Substitutions in a nanobody designed against a TfoX/Sxy family protein

The target, a TfoX/Sxy family protein from Enterobacteriaceae: MRVKDLPNLSLQYEIWLWEVGISDVHTLKAYGAKECWLRLRTIKKNCGVKALYALEGAIIGLHEAALPAETRRELYEWFTRQPSLVSE

The starting nanobody, numbered sequentially along its chain: QVQLQESGGGLVQAGGSLRLSCAASGIIFSLAAGAWYRQTPGKQRERIAIIASNGNTDYVDSVKGRFTISRDDAKNTMYLQMNSLIPEDTAVYYCNLDRVSRGRLYPFWGRGTQVTVSS

Structure prediction before any mutation:
């Protein structure tokens, strides 16, 4: 199974993730959504909280809109604690 | 400044065990993704084990079940326990930390430690 075939993801996501060292589904799942998001943000413009939801959904096998409310809340709270890249 | 120092390499007979250590200064292991790589002459460096900041681990098939990556947060040290060694495991082993900071991915590397497995 390739990264592009996971829920919420695409060939573009696969290319981006490969570029930051995440070349297969096993690595993606081991790193988890937060680490993958942090790496993805180094090369993807407009990497917001929706990408974080997409990654978590891809890992657990759900469409991003179907994430449990508690999971979504925890990810959002984590996301708001991350330093802004546009504060340059 | 970040420094990574590997230790624990050496010569061991096939079937034996070694434990590699990677001590870090200037960076906290639990806040970065850790990995062990190995390289044989003439080949590209291969990532063989990872330990994510959340503690999840993963391994390439050739070492799965024989090697265990771990870390000790109190000592700021990452380990690779290598069991059931075979001559094909002979390589220079490198520890790696990847830190993401301010939108940039910063890879840090140790100098490497030689592991030689004799038949």
């Amino acid at each position: 199974m390739r990264v592009k075939d996971l829920p919420n993801l695409s060939l573009q996501y696969e290319i981006w993730l490969w570029e930051v060292g995440i070349s297969d589904v096993h690595t993606l799942k081991a790193y988890g959504a937060k680490e993958c998001w942090l790496r993805l943000r180094t090369i993807k413009k407009n990497c917001g909280v929706k990408a974080l939801y997409a990654l978590e959904g891809a890992i657990i096998g759900l469409h991003e809109a179907a994430l449990p409310a508690e999971t979504r809340r925890e990810l959002y709270e984590w996301f708001t604690r991350q330093p802004s890249l546009v504060s340059e | 400044q970040v420094q990574l120092q590997e230790s624990g390499g050496g010569l061991v007979q096939a079937g034996g065990s070694l434990r590699l250590s990677c001590a870090a200064s200037g960076i906290i292991f639990s806040l970065a993704a850790g990995a062990w790589y190995r390289q044989t002459p003439g080949k590209q460096r291969e990532r063989i084990a990872i330990i994510a900041s959340n503690g999840n681990t993963d391994y390439v098939d050739s070492v799965k079940g024989r090697f265990t990556i771990s870390r000790d947060d109190a000592k700021n040290t990452m380990y690779l326990q290598m069991n059931s060694l075979i001559p094909e495991d002979t390589a220079v082993y490198y520890c790696n930390l990847d830190r993401v900071s301010r939108g940039r991915l910063y890879p840090f590397w140790g100098r490497g430690t030689q592991v030689t497995v004799s038949s």

All structures and changes in binding described here are predicted, not measured.

The first round combines S to G at position 53 and N to S at 56, both in CDR2, with R to S at 104 in CDR3. N56 hydrogen-bonds to the backbone of target A30, while S53 and R104 only graze target E35 and T42. The modelled interface deteriorates sharply, and the starting design remains the template. No reliable pose emerges. Serine may be too short to replace N56, but the substitutions cannot be separated.

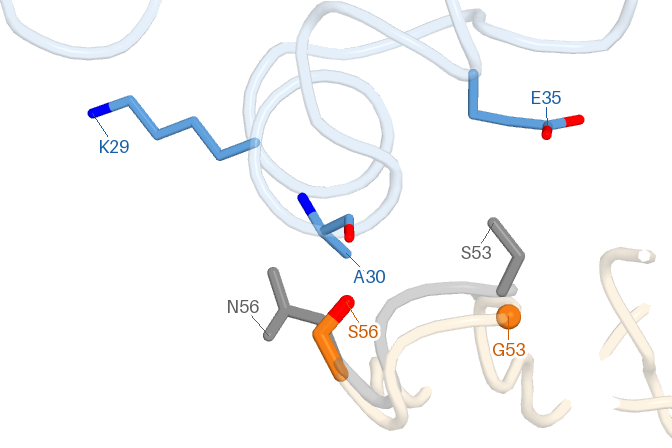
Substitutions S to G at 53 and N to S at 56, overlaid on the earlier pose near target K29, A30 and E35, with old side chains gray, new ones orange and target residues blue. In every panel, a dashed line is a polar contact in that particular model; the text counts only contacts that most of the models share.

Round two tries A to L at position 33 in CDR1, S to Y at 53 and R to Y at 104. A33 rests against target Y31, and the other two lie at the fringe of the interface. The variant ranks far lower and is dropped. Its placement is uncertain; larger side chains at 33 and 53 may crowd the surface around target Y31.

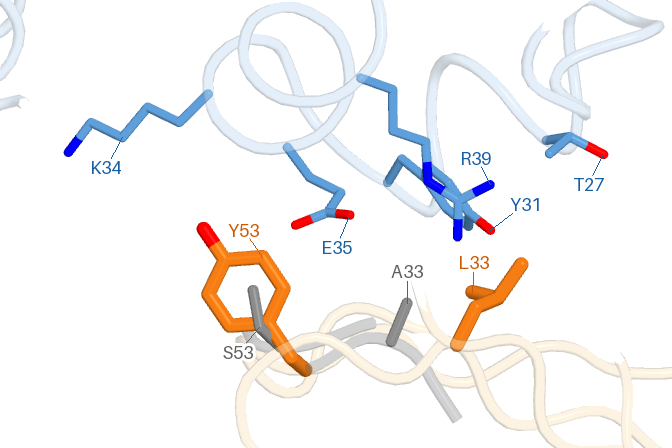
Substitutions A to L at 33 and S to Y at 53, with target Y31 and E35.

Next come I to R at position 50 and N to Q at 56, replacing CDR2 residues that contact target Y31 and A30. The calculation strongly disfavors the pair, so the template stands. No dependable pose is found. Arginine puts charge into a hydrophobic contact and glutamine extends the amide's reach, and either could spoil the fit.

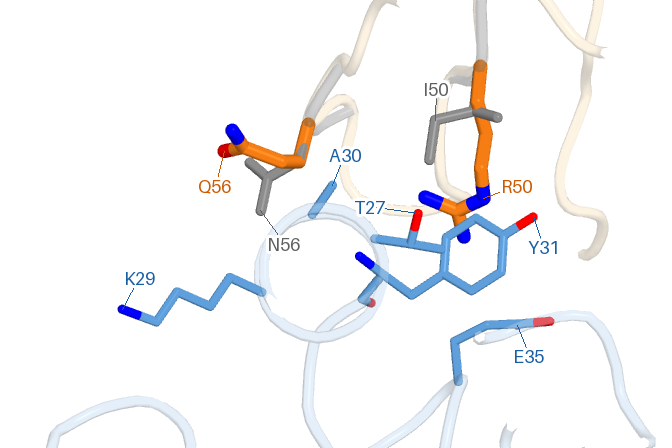
Substitutions I to R at 50 and N to Q at 56, overlaid on the earlier pose near target A30 and Y31.

Round four changes L to I at position 105, where CDR3 leans on target R39. The prediction is essentially unchanged, and leucine stays. Isoleucine keeps that contact and also reaches target V20, suggesting that either hydrophobic shape suits the site.

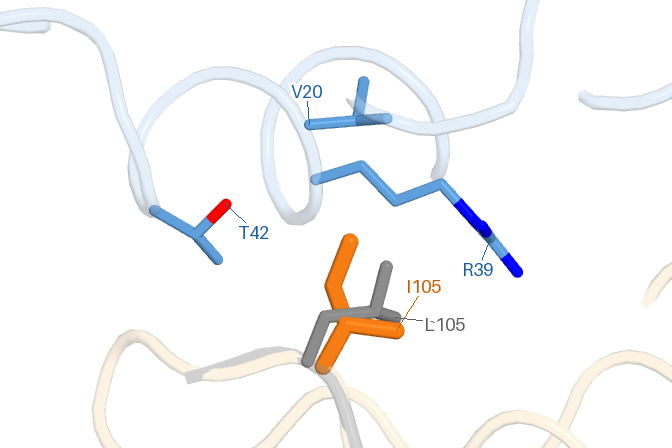
Substitution L to I at 105, with target V20, R39 and T42.

Round five brings F to V at position 29, G to L at 103 and P to S at 107. G103 just brushes target T42 and L85, and the others make no lasting contact. The modelled interface improves, and this variant becomes the template. L103 now lies against target R41, plausibly covering the nonpolar part of its side chain. V29 and S107 make no steady contact, though indirect contributions remain possible.

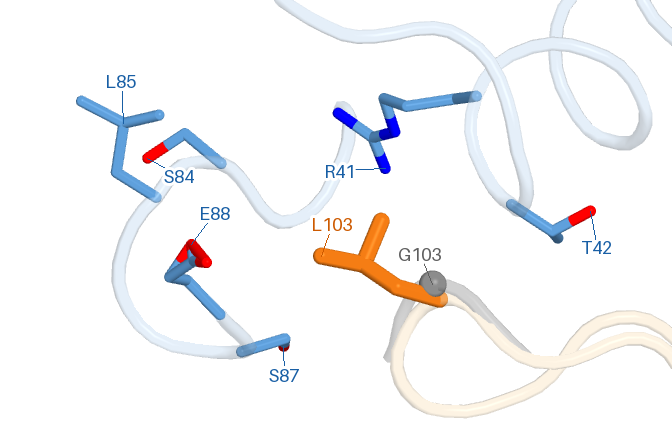
Substitution G to L at 103, with target R41, T42 and L85.

Round six substitutes A to P at position 52, a CDR2 residue touching target Y31. It is expected to enhance affinity and is carried forward. Proline keeps that contact, and binder N54 gains a hydrogen bond to the backbone of target A30, although binder A33 loses touch with Y31. Proline's ring restricts the backbone and probably holds the loop in a shape that positions N54 well.

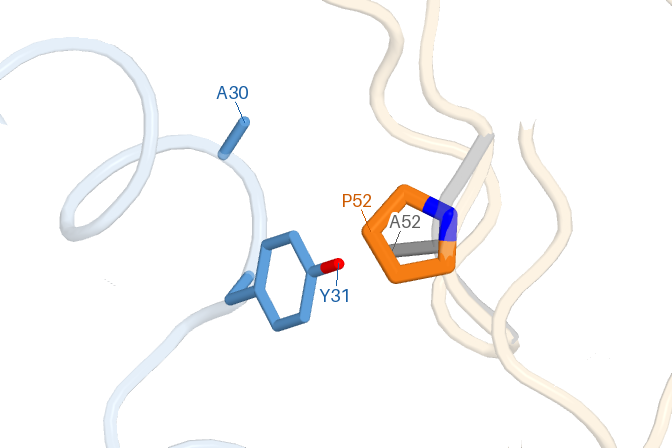
Substitution A to P at 52, with target A30 and Y31.

Round seven makes R to G at position 104, which has only a glancing contact with target T42. It comes out behind in the prediction and is set aside. Glycine still skims T42, but its neighbors rearrange. Binder R102 and L103 meet target V86, the former through a backbone hydrogen bond, while binder V100 loses target T42 and L103 loses target L85. Glycine's flexibility may let CDR3 slip into a poorer arrangement.

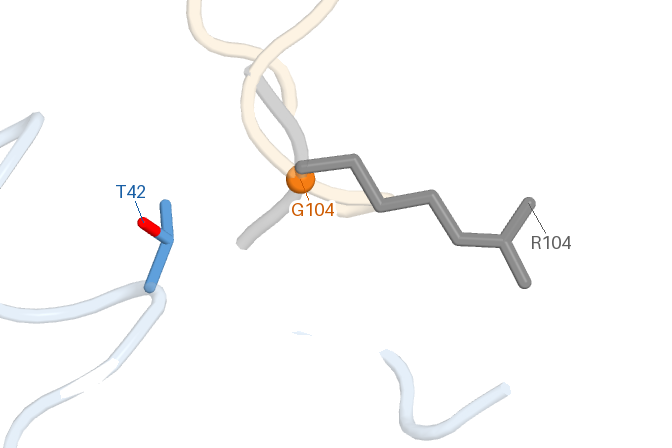
Substitution R to G at 104, with target T42.

Round eight pairs L to K at position 103 with L to P at 105. The first leucine sits against target R41 and L85, the second against target R39. The variant ranks much lower, leaving the template as it is. No convincing pose remains. Lysine would bring positive charge near arginines, and proline could distort the loop.

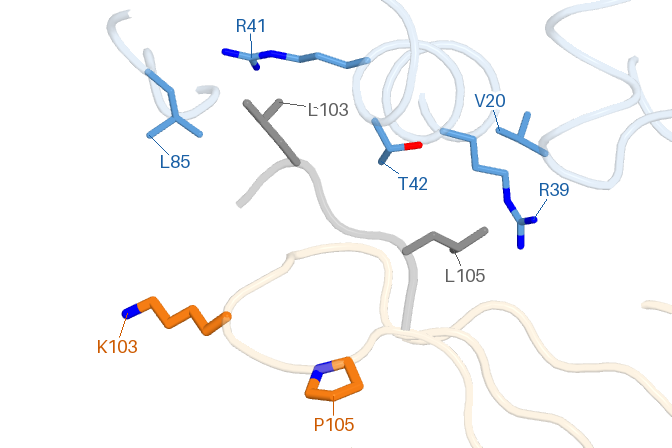
Substitutions L to K at 103 and L to P at 105, overlaid on the earlier pose near target R39, R41 and L85.

Round nine turns to CDR1, with V to F at position 29, restoring the original residue, and L to E at 31. Neither outgoing residue touches the target consistently. The pair comes out ahead in the prediction and enters the template. Neither new residue makes a steady contact either, so the contacts do not explain the gain.

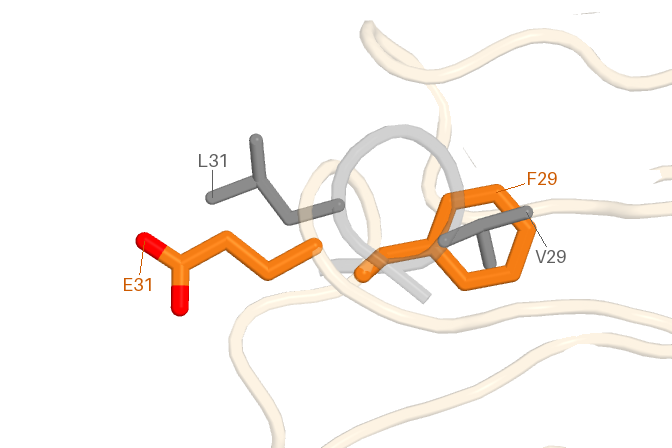
Substitutions V to F at 29 and L to E at 31, with no target residue near enough to be drawn.

Round ten combines D to E at position 98, V to L at 100 and R to Y at 104. D98 rests on target R39 and forms a salt bridge with it, V100 nestles against target L38, R39 and T42, and R104 grazes T42. The set is expected to reduce affinity greatly and is discarded. E98 keeps the salt bridge but not the close packing, L100 loses T42, and Y104 stays marginal. Binder L103 also leaves target R41, while binder R102 meets target P83. Even conservative lengthening may push this loop out of place, though no single substitution can be blamed.

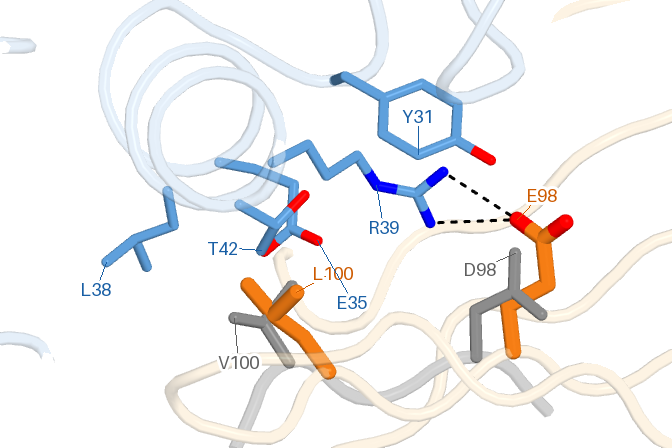
Substitutions D to E at 98 and V to L at 100, with target L38, R39 and T42.

Round eleven tests N to V at position 54 and D to G at 58. N54 hydrogen-bonds to the backbone of target A30 and Y31, and D58 touches target H26 near the like-charged target D24. The modelled interface deteriorates severely, and neither is kept. The pose becomes unreliable. Valine's side chain cannot form hydrogen bonds, a loss that may outweigh any relief of charge repulsion.

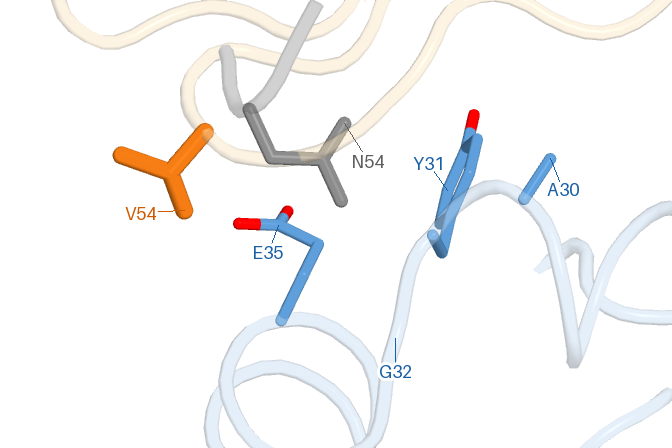
Substitution N to V at 54, with target A30, Y31 and G32.

Round twelve applies N to L at position 54, V to N at 100 and L to E at 105. These replace the amide bonded to the target backbone and hydrophobic residues that between them cover target V20, L38, R39 and T42. The variant falls far behind in the prediction, and the template holds. It has no well-defined pose, perhaps because a polar site turns nonpolar while nonpolar sites turn polar.

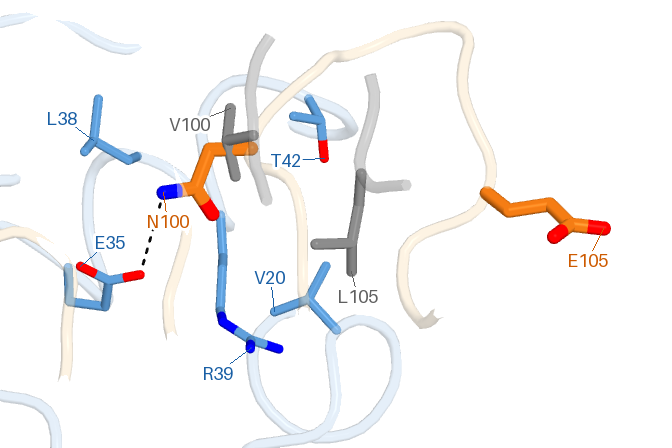
Substitutions V to N at 100 and L to E at 105, with target V20, L38, R39 and T42.

Round thirteen makes P to A at position 52, returning to the starting residue beside target Y31. The calculation disfavors it, so proline stays. Alanine still touches Y31, binder A33 regains it, and binder R47 hydrogen-bonds to target T27. However, binder N54 loses its bonds to the target backbone, supporting the inference that proline organizes CDR2.

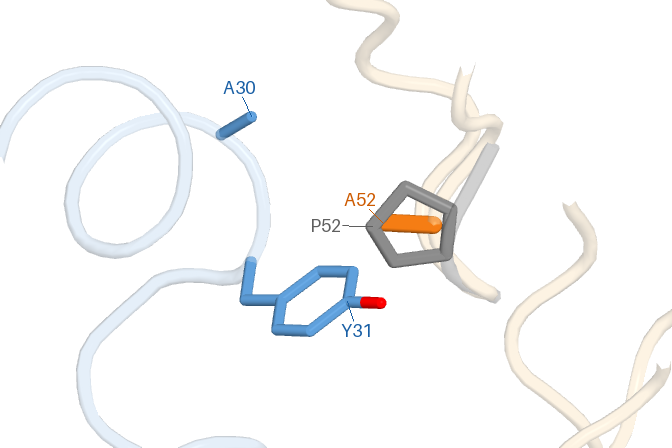
Substitution P to A at 52, with target A30 and Y31.

Round fourteen tries L to F at position 103, which contacts target R41 and L85. The two designs rank about level, and leucine is retained. Phenylalanine keeps both partners and adds target P83 and S84, but binder L105 loses target V20. The broader contact may be offset by that loss.

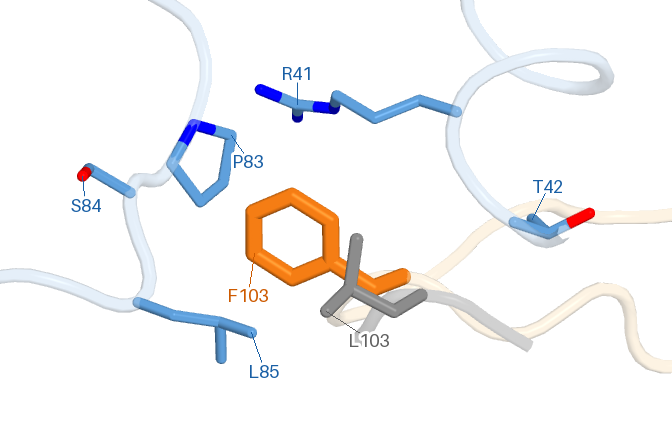
Substitution L to F at 103, with target R41, P83, S84 and L85.

In round fifteen the substitution is I to Y at position 50, next to the side chain of target Y31. It ranks far lower and is not adopted. No trustworthy pose is obtained. As the only change, tyrosine accounts for the result, probably because it is too bulky for the space isoleucine fills.

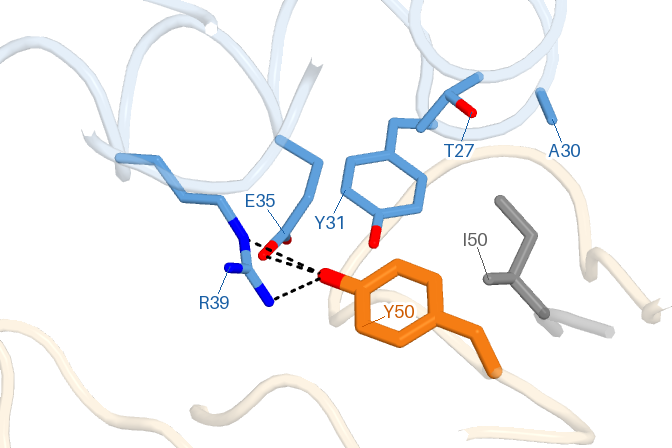
Substitution I to Y at 50, with target T27, A30 and Y31.

Round sixteen joins I to T at position 50, P to I at 52 and L to V at 105. I50 and P52 both lie against target Y31, and L105 against target V20 and R39. The calculation heavily disfavors the combination, and the template is kept. The pose is again unresolved. Smaller side chains at 50 and 105, or the loss of proline's rigidity, could each contribute.

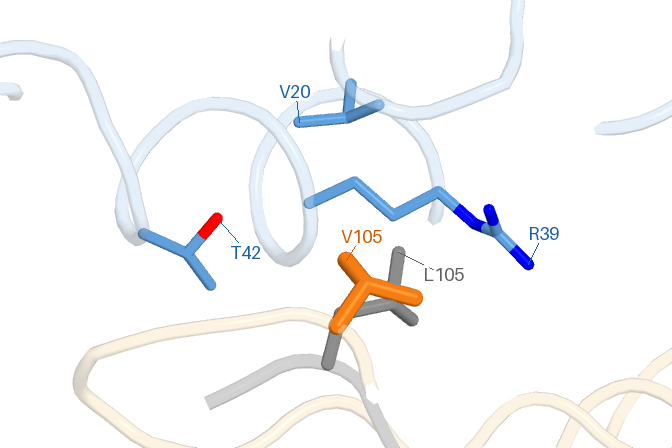
Substitution L to V at 105, with target V20, R39 and T42.

The best design is the template from round nine, which carries E31, P52, L103 and S107. It ranks far higher than the start and has a confidently predicted interface.

Its sequence is: QVQLQESGGGLVQAGGSLRLSCAASGIIFSEAAGAWYRQTPGKQRERIAIIPSNGNTDYVDSVKGRFTISRDDAKNTMYLQMNSLIPEDTAVYYCNLDRVSRLRLYSFWGRGTQVTVSS

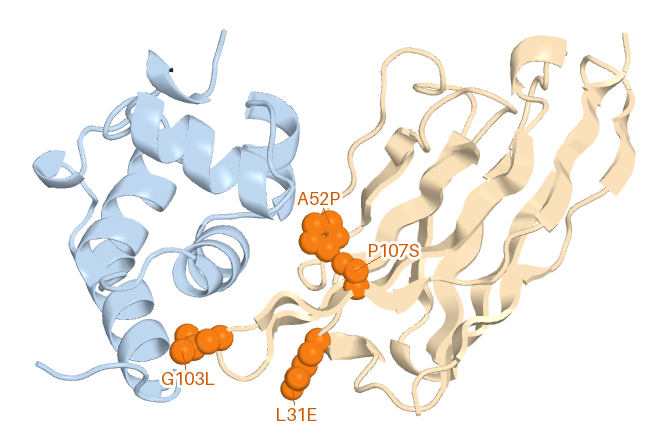
The whole final complex, with the target pale blue, the binder pale orange and side chains that differ from the start as orange spheres.

Around target A30 and Y31, the predictions favor a compact, firmly shaped CDR2: isoleucine at 50, proline at 52, and asparagines at 54 and 56 to hydrogen-bond with the target backbone. Framework R47 adds a bond to the backbone of target G21. Around target R39 and R41, they favor a short acidic side chain at 98, valine at 100, leucine or phenylalanine at 103, and leucine or isoleucine at 105.

The calculation disfavors tyrosine at 50, alanine in place of P52 and glycine at 104. Combined substitutions also suggest avoiding charged or polar residues at the hydrophobic positions, replacement of either asparagine, and longer side chains at 98 and 100, although those effects are not isolated.